# A minibinder against a DinB family protein from Salibacter

A lone tryptophan sits in a loop of the binding site on this DinB family protein from Salibacter, in the company of histidines, methionines and many phenylalanines. The binder is an 83-residue miniprotein. All structures and binding changes here are computed, not measured.

Target sequence: MVTAVNKKVEICSMKMDRAILLNELAQQTRNVIGDVKEFKLMEDEKLNFKENPDSWSVLECIAHLVKFGELYIREFEKSISKADDAPGSDQFKSGFFGDLFAKKMQPGETKMKAPKSMQPAESNVNRDVLDKFLVQQEKWLSLIDAARSKDLNKIKVRLSIAQFVKFKLGDMFRVIVNHNRRHVEQGKRALNAA

Starting binder: NDSSEEASKIVKALVELYRTRSMFFDQNGYLDVLLDFAEKISDKEVRKQYLKEAKKTIDEIEEDGEEDDEFDKLKKRYERLAK

This is the structural model for those sequences.
């Protein structure tokens, strides 16, 4: 499976105790929940503030994450519900593409610049997205908990529906949790600029 | 080959995820990930798919006037890979 991939890079792929990985993902999700509960205490004007026309407000960041959750929670539920309760190895070993993708999703200092074709069609974002996001995070915690009895290396979750690209369950959790952290941090920076 | 086909499917997934569904990346981030993957792929025809998408992204950044220091470094990296 690796003839198109540099074998030296595969040797450097992330390897981690599966229980530690799941505990860290759960804690990172709880931290994101805490941050968003703080957002709920703020006024609509602050939550909709945009530093410039091309930047995202807090609510736009969260609305973006809600759309991802609507898609990916279902994909995880499909893959996990079909899988046997057989955790396999104590070690999670990331896949080459999964690891690269997951690492690219980590929070960064660079402001998000989206192409105009991908920006929301309307700039009206209802603060209800905060509650929708929090409901999704409880589902992510439940899925992480369910994954404690599942093989993080063998179970695959679809990243791309149209192209049928799948990553290992462990890497897909890393992608989702990192992506949530990234945009919540972006939202915090937007609030600080308000 | 099967591994070449997988790598080709992944660039199409990146295009799907970036251009048609939702953004995982900003423009520089998307360009960076395309170049990272292209650099690590030995199959020349598959690398061309990544580089073609990278070139398209470079052109869009330049058309939009969004060049910055990070972009300049990424463009030079593209030029080395595209030789």
């Amino acid at each position: 499976m690796v003839t198109a991939v540099n074998k030296k890079v595969e040797i450097c792929s992330m390897k981690m105790d599966r229980a530690i990985l799941l505990n860290e993902l759960a804690q990172q999700t709880r931290n994101v929940i805490g941050d968003v509960k703080e957002f709920k205490l703020m006024e609509d004007e602050k939550l909709n503030f945009k530093e410039n026309p091309d930047s995202w407000s807090v609510l736009e960041c969260i609305a973006h994450l809600v759309k991802f959750g609507e898609l990916y929670i279902r994909e995880f539920e499909k893959s996990i519900s079909k899988a046997d309760d057989a955790p396999g190895s104590d070690q999670f070993k990331s896949g080459f593409f999964g690891d690269l993708f997951a690492k690219k999703m980590q929070p960064g200092e660079t402001k998000m610049k989206a192409p105009k074709s991908m920006q929301p069609a309307e700039s009206n974002v209802n603060r209800d997205v905060l509650d929708k996001f929090l409901v999704q995070q409880e589902k992510w915690l439940s899925l992480i908990d369910a994954a404690r009895s599942k093989d993080l290396n063998k179970i695959k979750v679809r990243l791309s529906i149209a192209q049928f690209v799948k990553f290992k369950l462990g890497d897909m959790f890393r992608v989702i949790v990192n992506h949530n952290r990234r945009h919540v941090e972006q939202g915090k920076r937007a609030l600080n600029a308000a | 080959n099967d591994s070449s086909e997988e790598a080709s499917k992944i660039v199409k997934a990146l295009v799907e995820l970036y251009r048609t569904r939702s953004m995982f990346f900003d423009q520089n981030g998307y360009l960076d990930v395309l170049l990272d993957f292209a650099e690590k792929i030995s199959d020349k025809e598959v690398r061309k798919q990544y580089l073609k998408e990278a070139k398209k992204t470079i052109d869009e950044i330049e058309e939009d006037g969004e060049e910055d220091d990070e972009f300049d470094k990424l463009k030079k990296r593209y030029e080395r890979l595209a030789k």

The binder initially meets the target through its first two helices and the loop between them. Each variant mutates the best design so far and is compared with it.

## I10->E + L17->F + F24->I

With I10->E + L17->F + F24->I, predicted binding worsens sharply. Originally, helical I10 touches target F97 and V165, L17 touches target F101 and L159, and loop residue F24 fills a hydrophobic pocket. The variant cannot be placed reliably, leaving the blame unassigned.

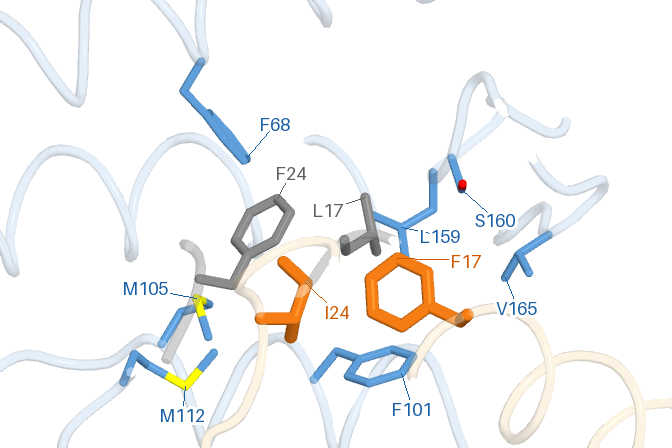
F24->I and L17->F near target F68, F101 and L159, with old side chains gray, new ones orange and target residues blue. Each close-up shows one of several predicted models, with close polar atoms joined by dashes; the description keeps to bonds found in a majority of the models.

## R21->L

Per the model, binding after R21->L moves far downward. The loop arginine only grazes target L71 and I161, yet leucine leaves no dependable pose. These contacts do not explain the loss.

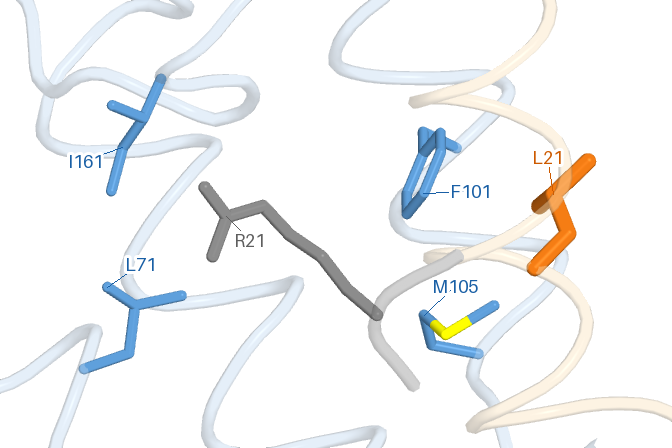
R21->L laid onto the earlier pose, near target L71 and I161.

## N1->Y + S3->A + D32->Q

N1->Y + S3->A + D32->Q pushes predicted binding nowhere. Positions 1 and 3 make no lasting contact either way. In the second helix, glutamine gives up the salt bridge from D32 to target K104, which therefore seems dispensable. The starting design stays.

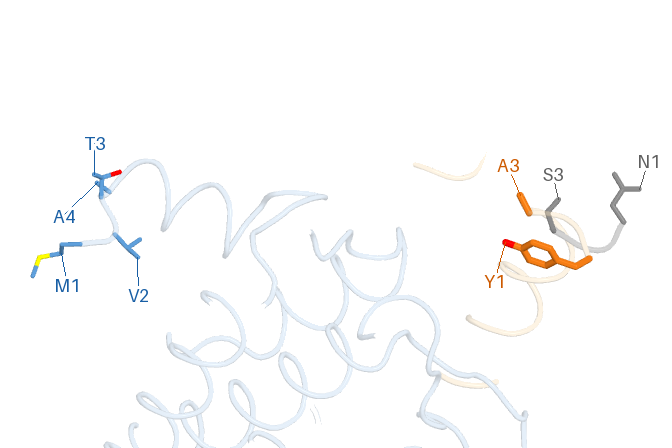
S3->A and N1->Y with target M1, V2, T3 and A4.

## A13->L + E16->L + Y18->F

For A13->L + E16->L + Y18->F, modelled binding falls steeply. The pose shifts, and L13 keeps target V165 but loses Q163. Leucine cannot make E16's hydrogen bonds to target S160 and the A162 backbone, while F18 leaves target P115 and M118. Any of these first-helix losses could matter.

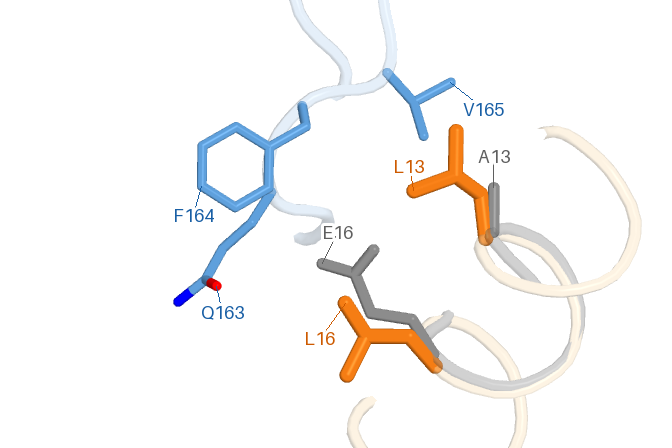
A13->L and E16->L near target Q163, F164 and V165, with the old binder laid onto the new pose.

## K40->L

After K40->L, computed binding moves neither up nor down. Leucine keeps the second helix against target F96 and L100, losing V9. Lysine's hydrocarbon stem probably serves equally well, and K40 stays.

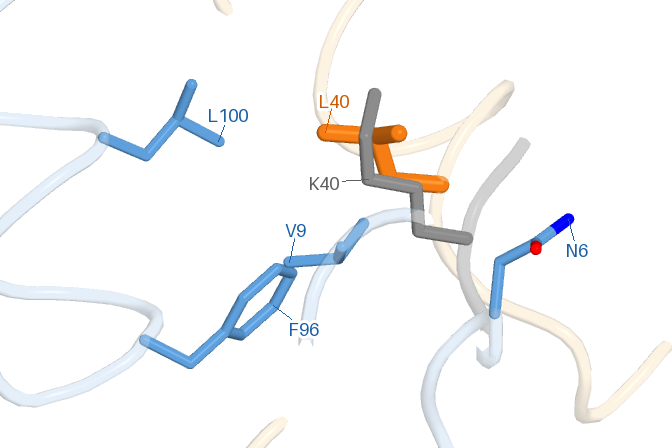
K40->L beside target V9, F96 and L100.

## I10->L + S42->K

I10->L + S42->K leaves expected binding about level. In a shifted pose, L10 retains target F97 but loses V165, and loop position 42 remains uninvolved. Neither mutation is kept.

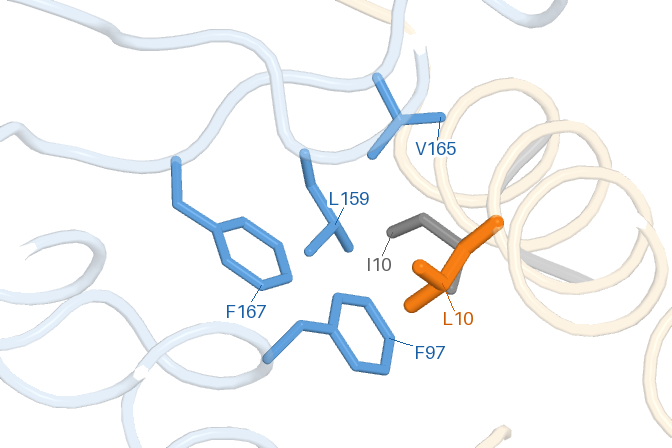
I10->L near target F97, V165 and F167.

## E16->M + I41->Y

With E16->M + I41->Y, predicted binding worsens greatly. Methionine still lies against target S160 and A162, without glutamate's hydrogen bonds. Loop residue Y41 newly reaches target F97, but binder Q27 loses its backbone bond to target K113. The lost polar pairings may outweigh the added packing.

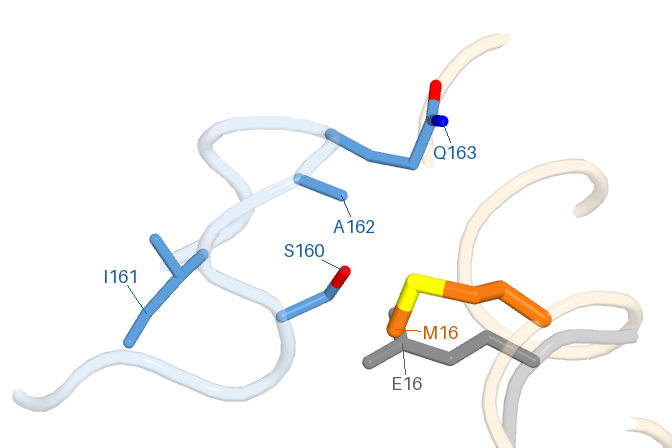
E16->M beside target S160, I161 and A162.

## Q27->D + V33->I + E53->Y

Per the model, Q27->D + V33->I + E53->Y changes binding little. In the second helix, D27 lets go of target K113 and P115, while I33 adds target F101 to its K104 contact. Third-helix position 53 stays disengaged. Gain and loss may cancel, and the variant is set aside.

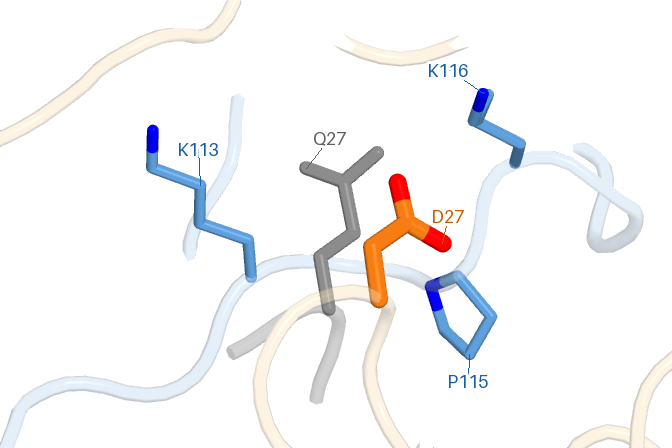
Q27->D near target K113, P115 and K116.

## K9->L + L17->I + M23->F

K9->L + L17->I + M23->F pushes computed binding downward. Position 9 remains peripheral, and both I17 and binder F24 lose target L159. In the loop, F23 touches target F68, forfeiting methionine's contacts with target A114 and M118 and its backbone bond to H64. Adjacent phenylalanines may compete for space, though no mutation is isolated.

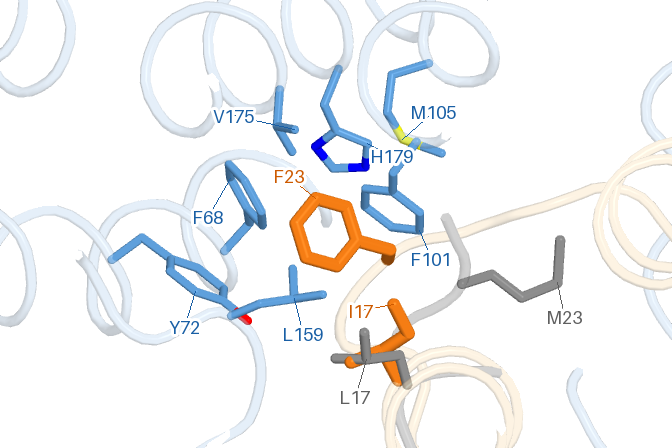
M23->F and L17->I near target F68, F101 and L159.

## F24->G

With F24->G, predicted binding improves, giving a new best design so far. The departing ring touches target F68, Y72, F101, M105, L159, V175 and H179, whereas glycine merely brushes residues including target W56, H64 and H183.

The pose shifts. Binder M23 now lies against target F101 and M105, its backbone hydrogen-bonding to target R182 and H183. Binder R21 gains a backbone bond to target H64, and binder F25 reaches target R182. Glycine's small size and flexibility plausibly let the loop settle more favorably.

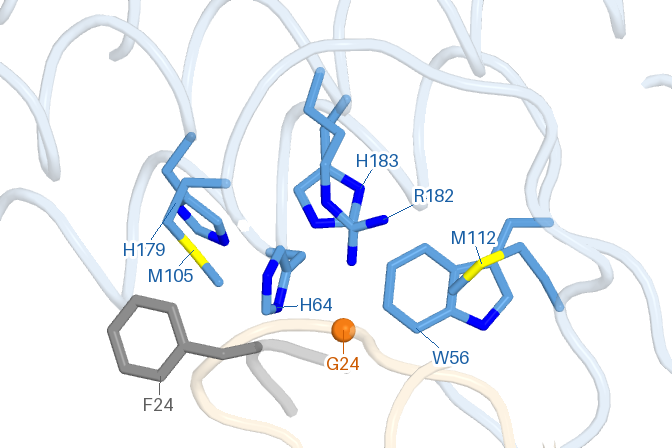
F24->G near target W56, H64, H179 and H183.

## K12->P + S22->D + G24->Y

After K12->P + S22->D + G24->Y, modelled binding moves far downward. P12 still touches target Q163, but proline tends to disrupt helices. Y24 meets target W56, H64 and A114, while positions 21 and 22 lose their backbone bonds to target H64. Helix strain and loop crowding are both candidates.

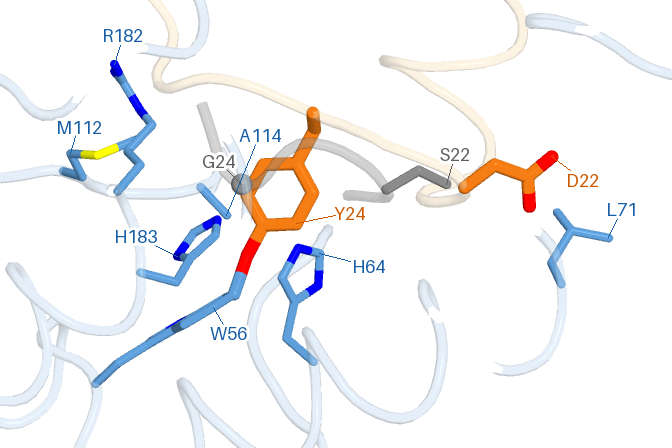
G24->Y and S22->D near target W56, H64 and A114.

## Y18->L + R21->N

Y18->L + R21->N drives expected binding sharply down. L18 loses target P115 and M118. N21 keeps target M118 but loses W56 and the backbone bond to H64. The smaller side chains may lack the necessary reach, consistent with the earlier failure of leucine at 21.

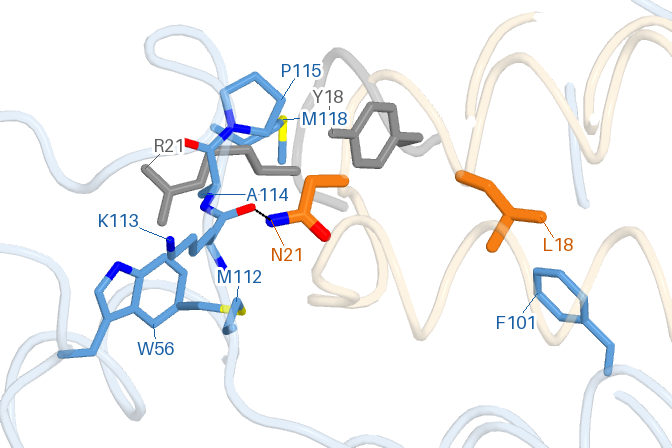
R21->N and Y18->L near target W56, P115 and M118.

## D2->P + M23->F + V33->I

With D2->P + M23->F + V33->I, predicted binding improves, and all three are carried forward. Near the terminus, P2 reaches target F96 and F97, where aspartate had no stable contact. I33, like valine, rests on target K104.

F23 takes over the very pocket F24 once filled, with backbone bonds to target H179 and H183. The same mutation appeared in a losing variant with F24 present, so glycine may have made room for it. Its share of the gain cannot be separated from the others.

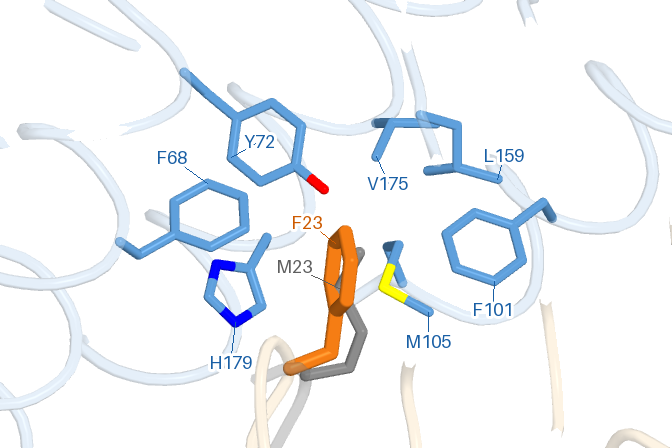
M23->F among target F68, Y72, F101, M105, L159, V175 and H179.

## E6->M + E16->K + Y50->W

Per the model, binding after E6->M + E16->K + Y50->W declines. First-helix M6 touches target F97 as glutamate did, while third-helix W50 loses tyrosine's faint contact there. K16 abandons target A162 and the hydrogen bond to S160. Every replacement of E16 has accompanied a loss, suggesting its carboxylate matters, although none was tested alone.

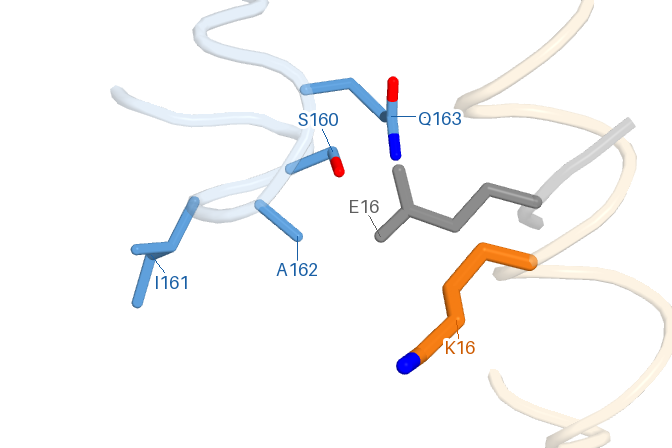
E16->K near target S160 and A162.

## I10->F + G29->L

I10->F + G29->L pushes computed binding upward, and both are kept. F10 holds target F97 and F167 but releases V165, and its ring may suit these aromatic neighbors. L29 only skims target K104 and R182, though replacing glycine could steady the second helix. Elsewhere, binder F25 gains target F101 as binder L17 and F37 lose it. Either mutation could be responsible.

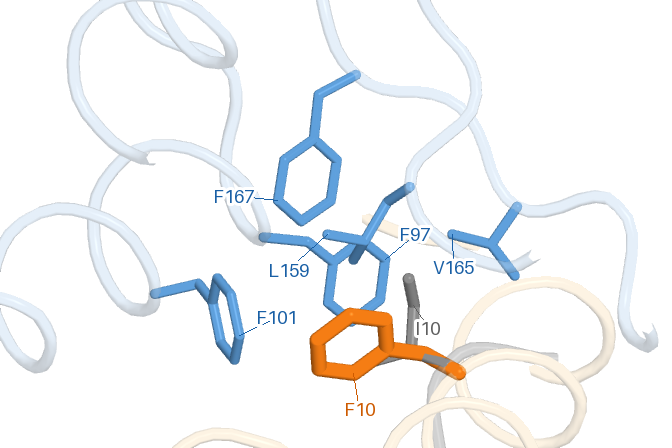
I10->F beside target F97, V165 and F167.

## K9->E + G24->L

With K9->E + G24->L, predicted binding worsens. Position 9 remains marginal near target V165. L24 presses against target W56 and H64, and binder F23 loses its backbone bond to target H183. A side chain at 24 may disturb the loop, though the charge reversal could contribute.

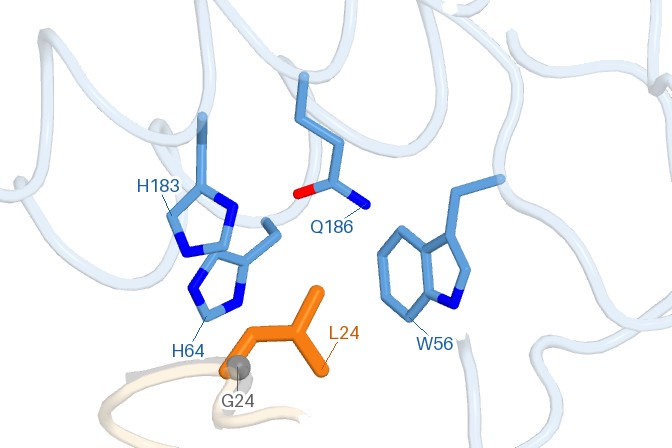
G24->L near target W56, H64 and H183.

## A7->S

After A7->S, modelled binding is essentially unchanged. Either small side chain only brushes target F97 from the first helix, so the hydroxyl apparently adds little. Alanine stays.

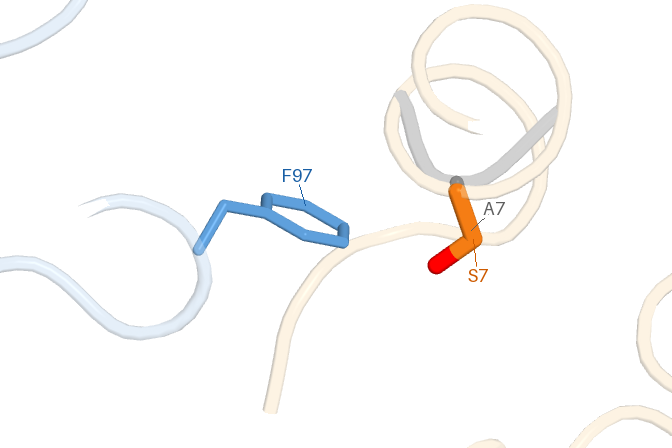
A7->S beside target F97.

## What this target wants from a binder

The best design overall carries D2->P + I10->F + M23->F + F24->G + G29->L + V33->I and is predicted to bind far better than the start.

Final binder: NPSSEEASKFVKALVELYRTRSFGFDQNLYLDILLDFAEKISDKEVRKQYLKEAKKTIDEIEEDGEEDDEFDKLKKRYERLAK

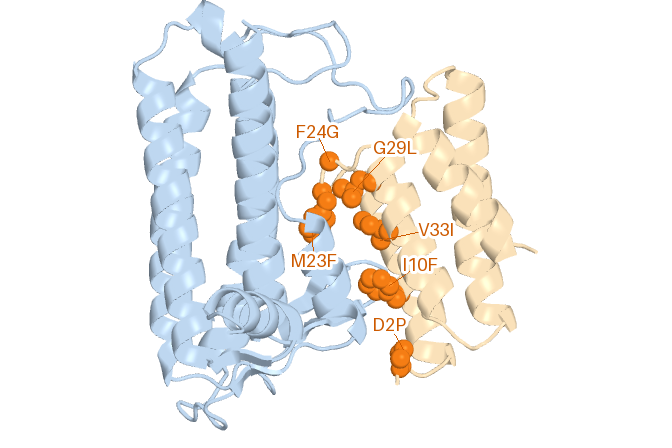
The final complex, with the target pale blue, the binder pale orange and side chains that differ from the start as orange spheres.

The predictions favor an aromatic ring at binder position 23, filling the pocket that includes target F68, Y72, F101 and L159, with its backbone bonded to target H179 and H183. Glycine is preferred next door at 24, the clearest gain from a single mutation. Nonpolar binder residues P2, F10 and F37 cover target F97, while L14 and F25 meet target F101.

Among polar residues, the predictions favor keeping binder E16 to hydrogen-bond with target S160 and the adjoining backbone, and the large Y18 and R21 against target M118. Binder positions 7, 32 and 40 appear tolerant. They argue against bulk at 24, shorter side chains at 21, and trading E16's hydrogen bonds for hydrophobic contact or positive charge.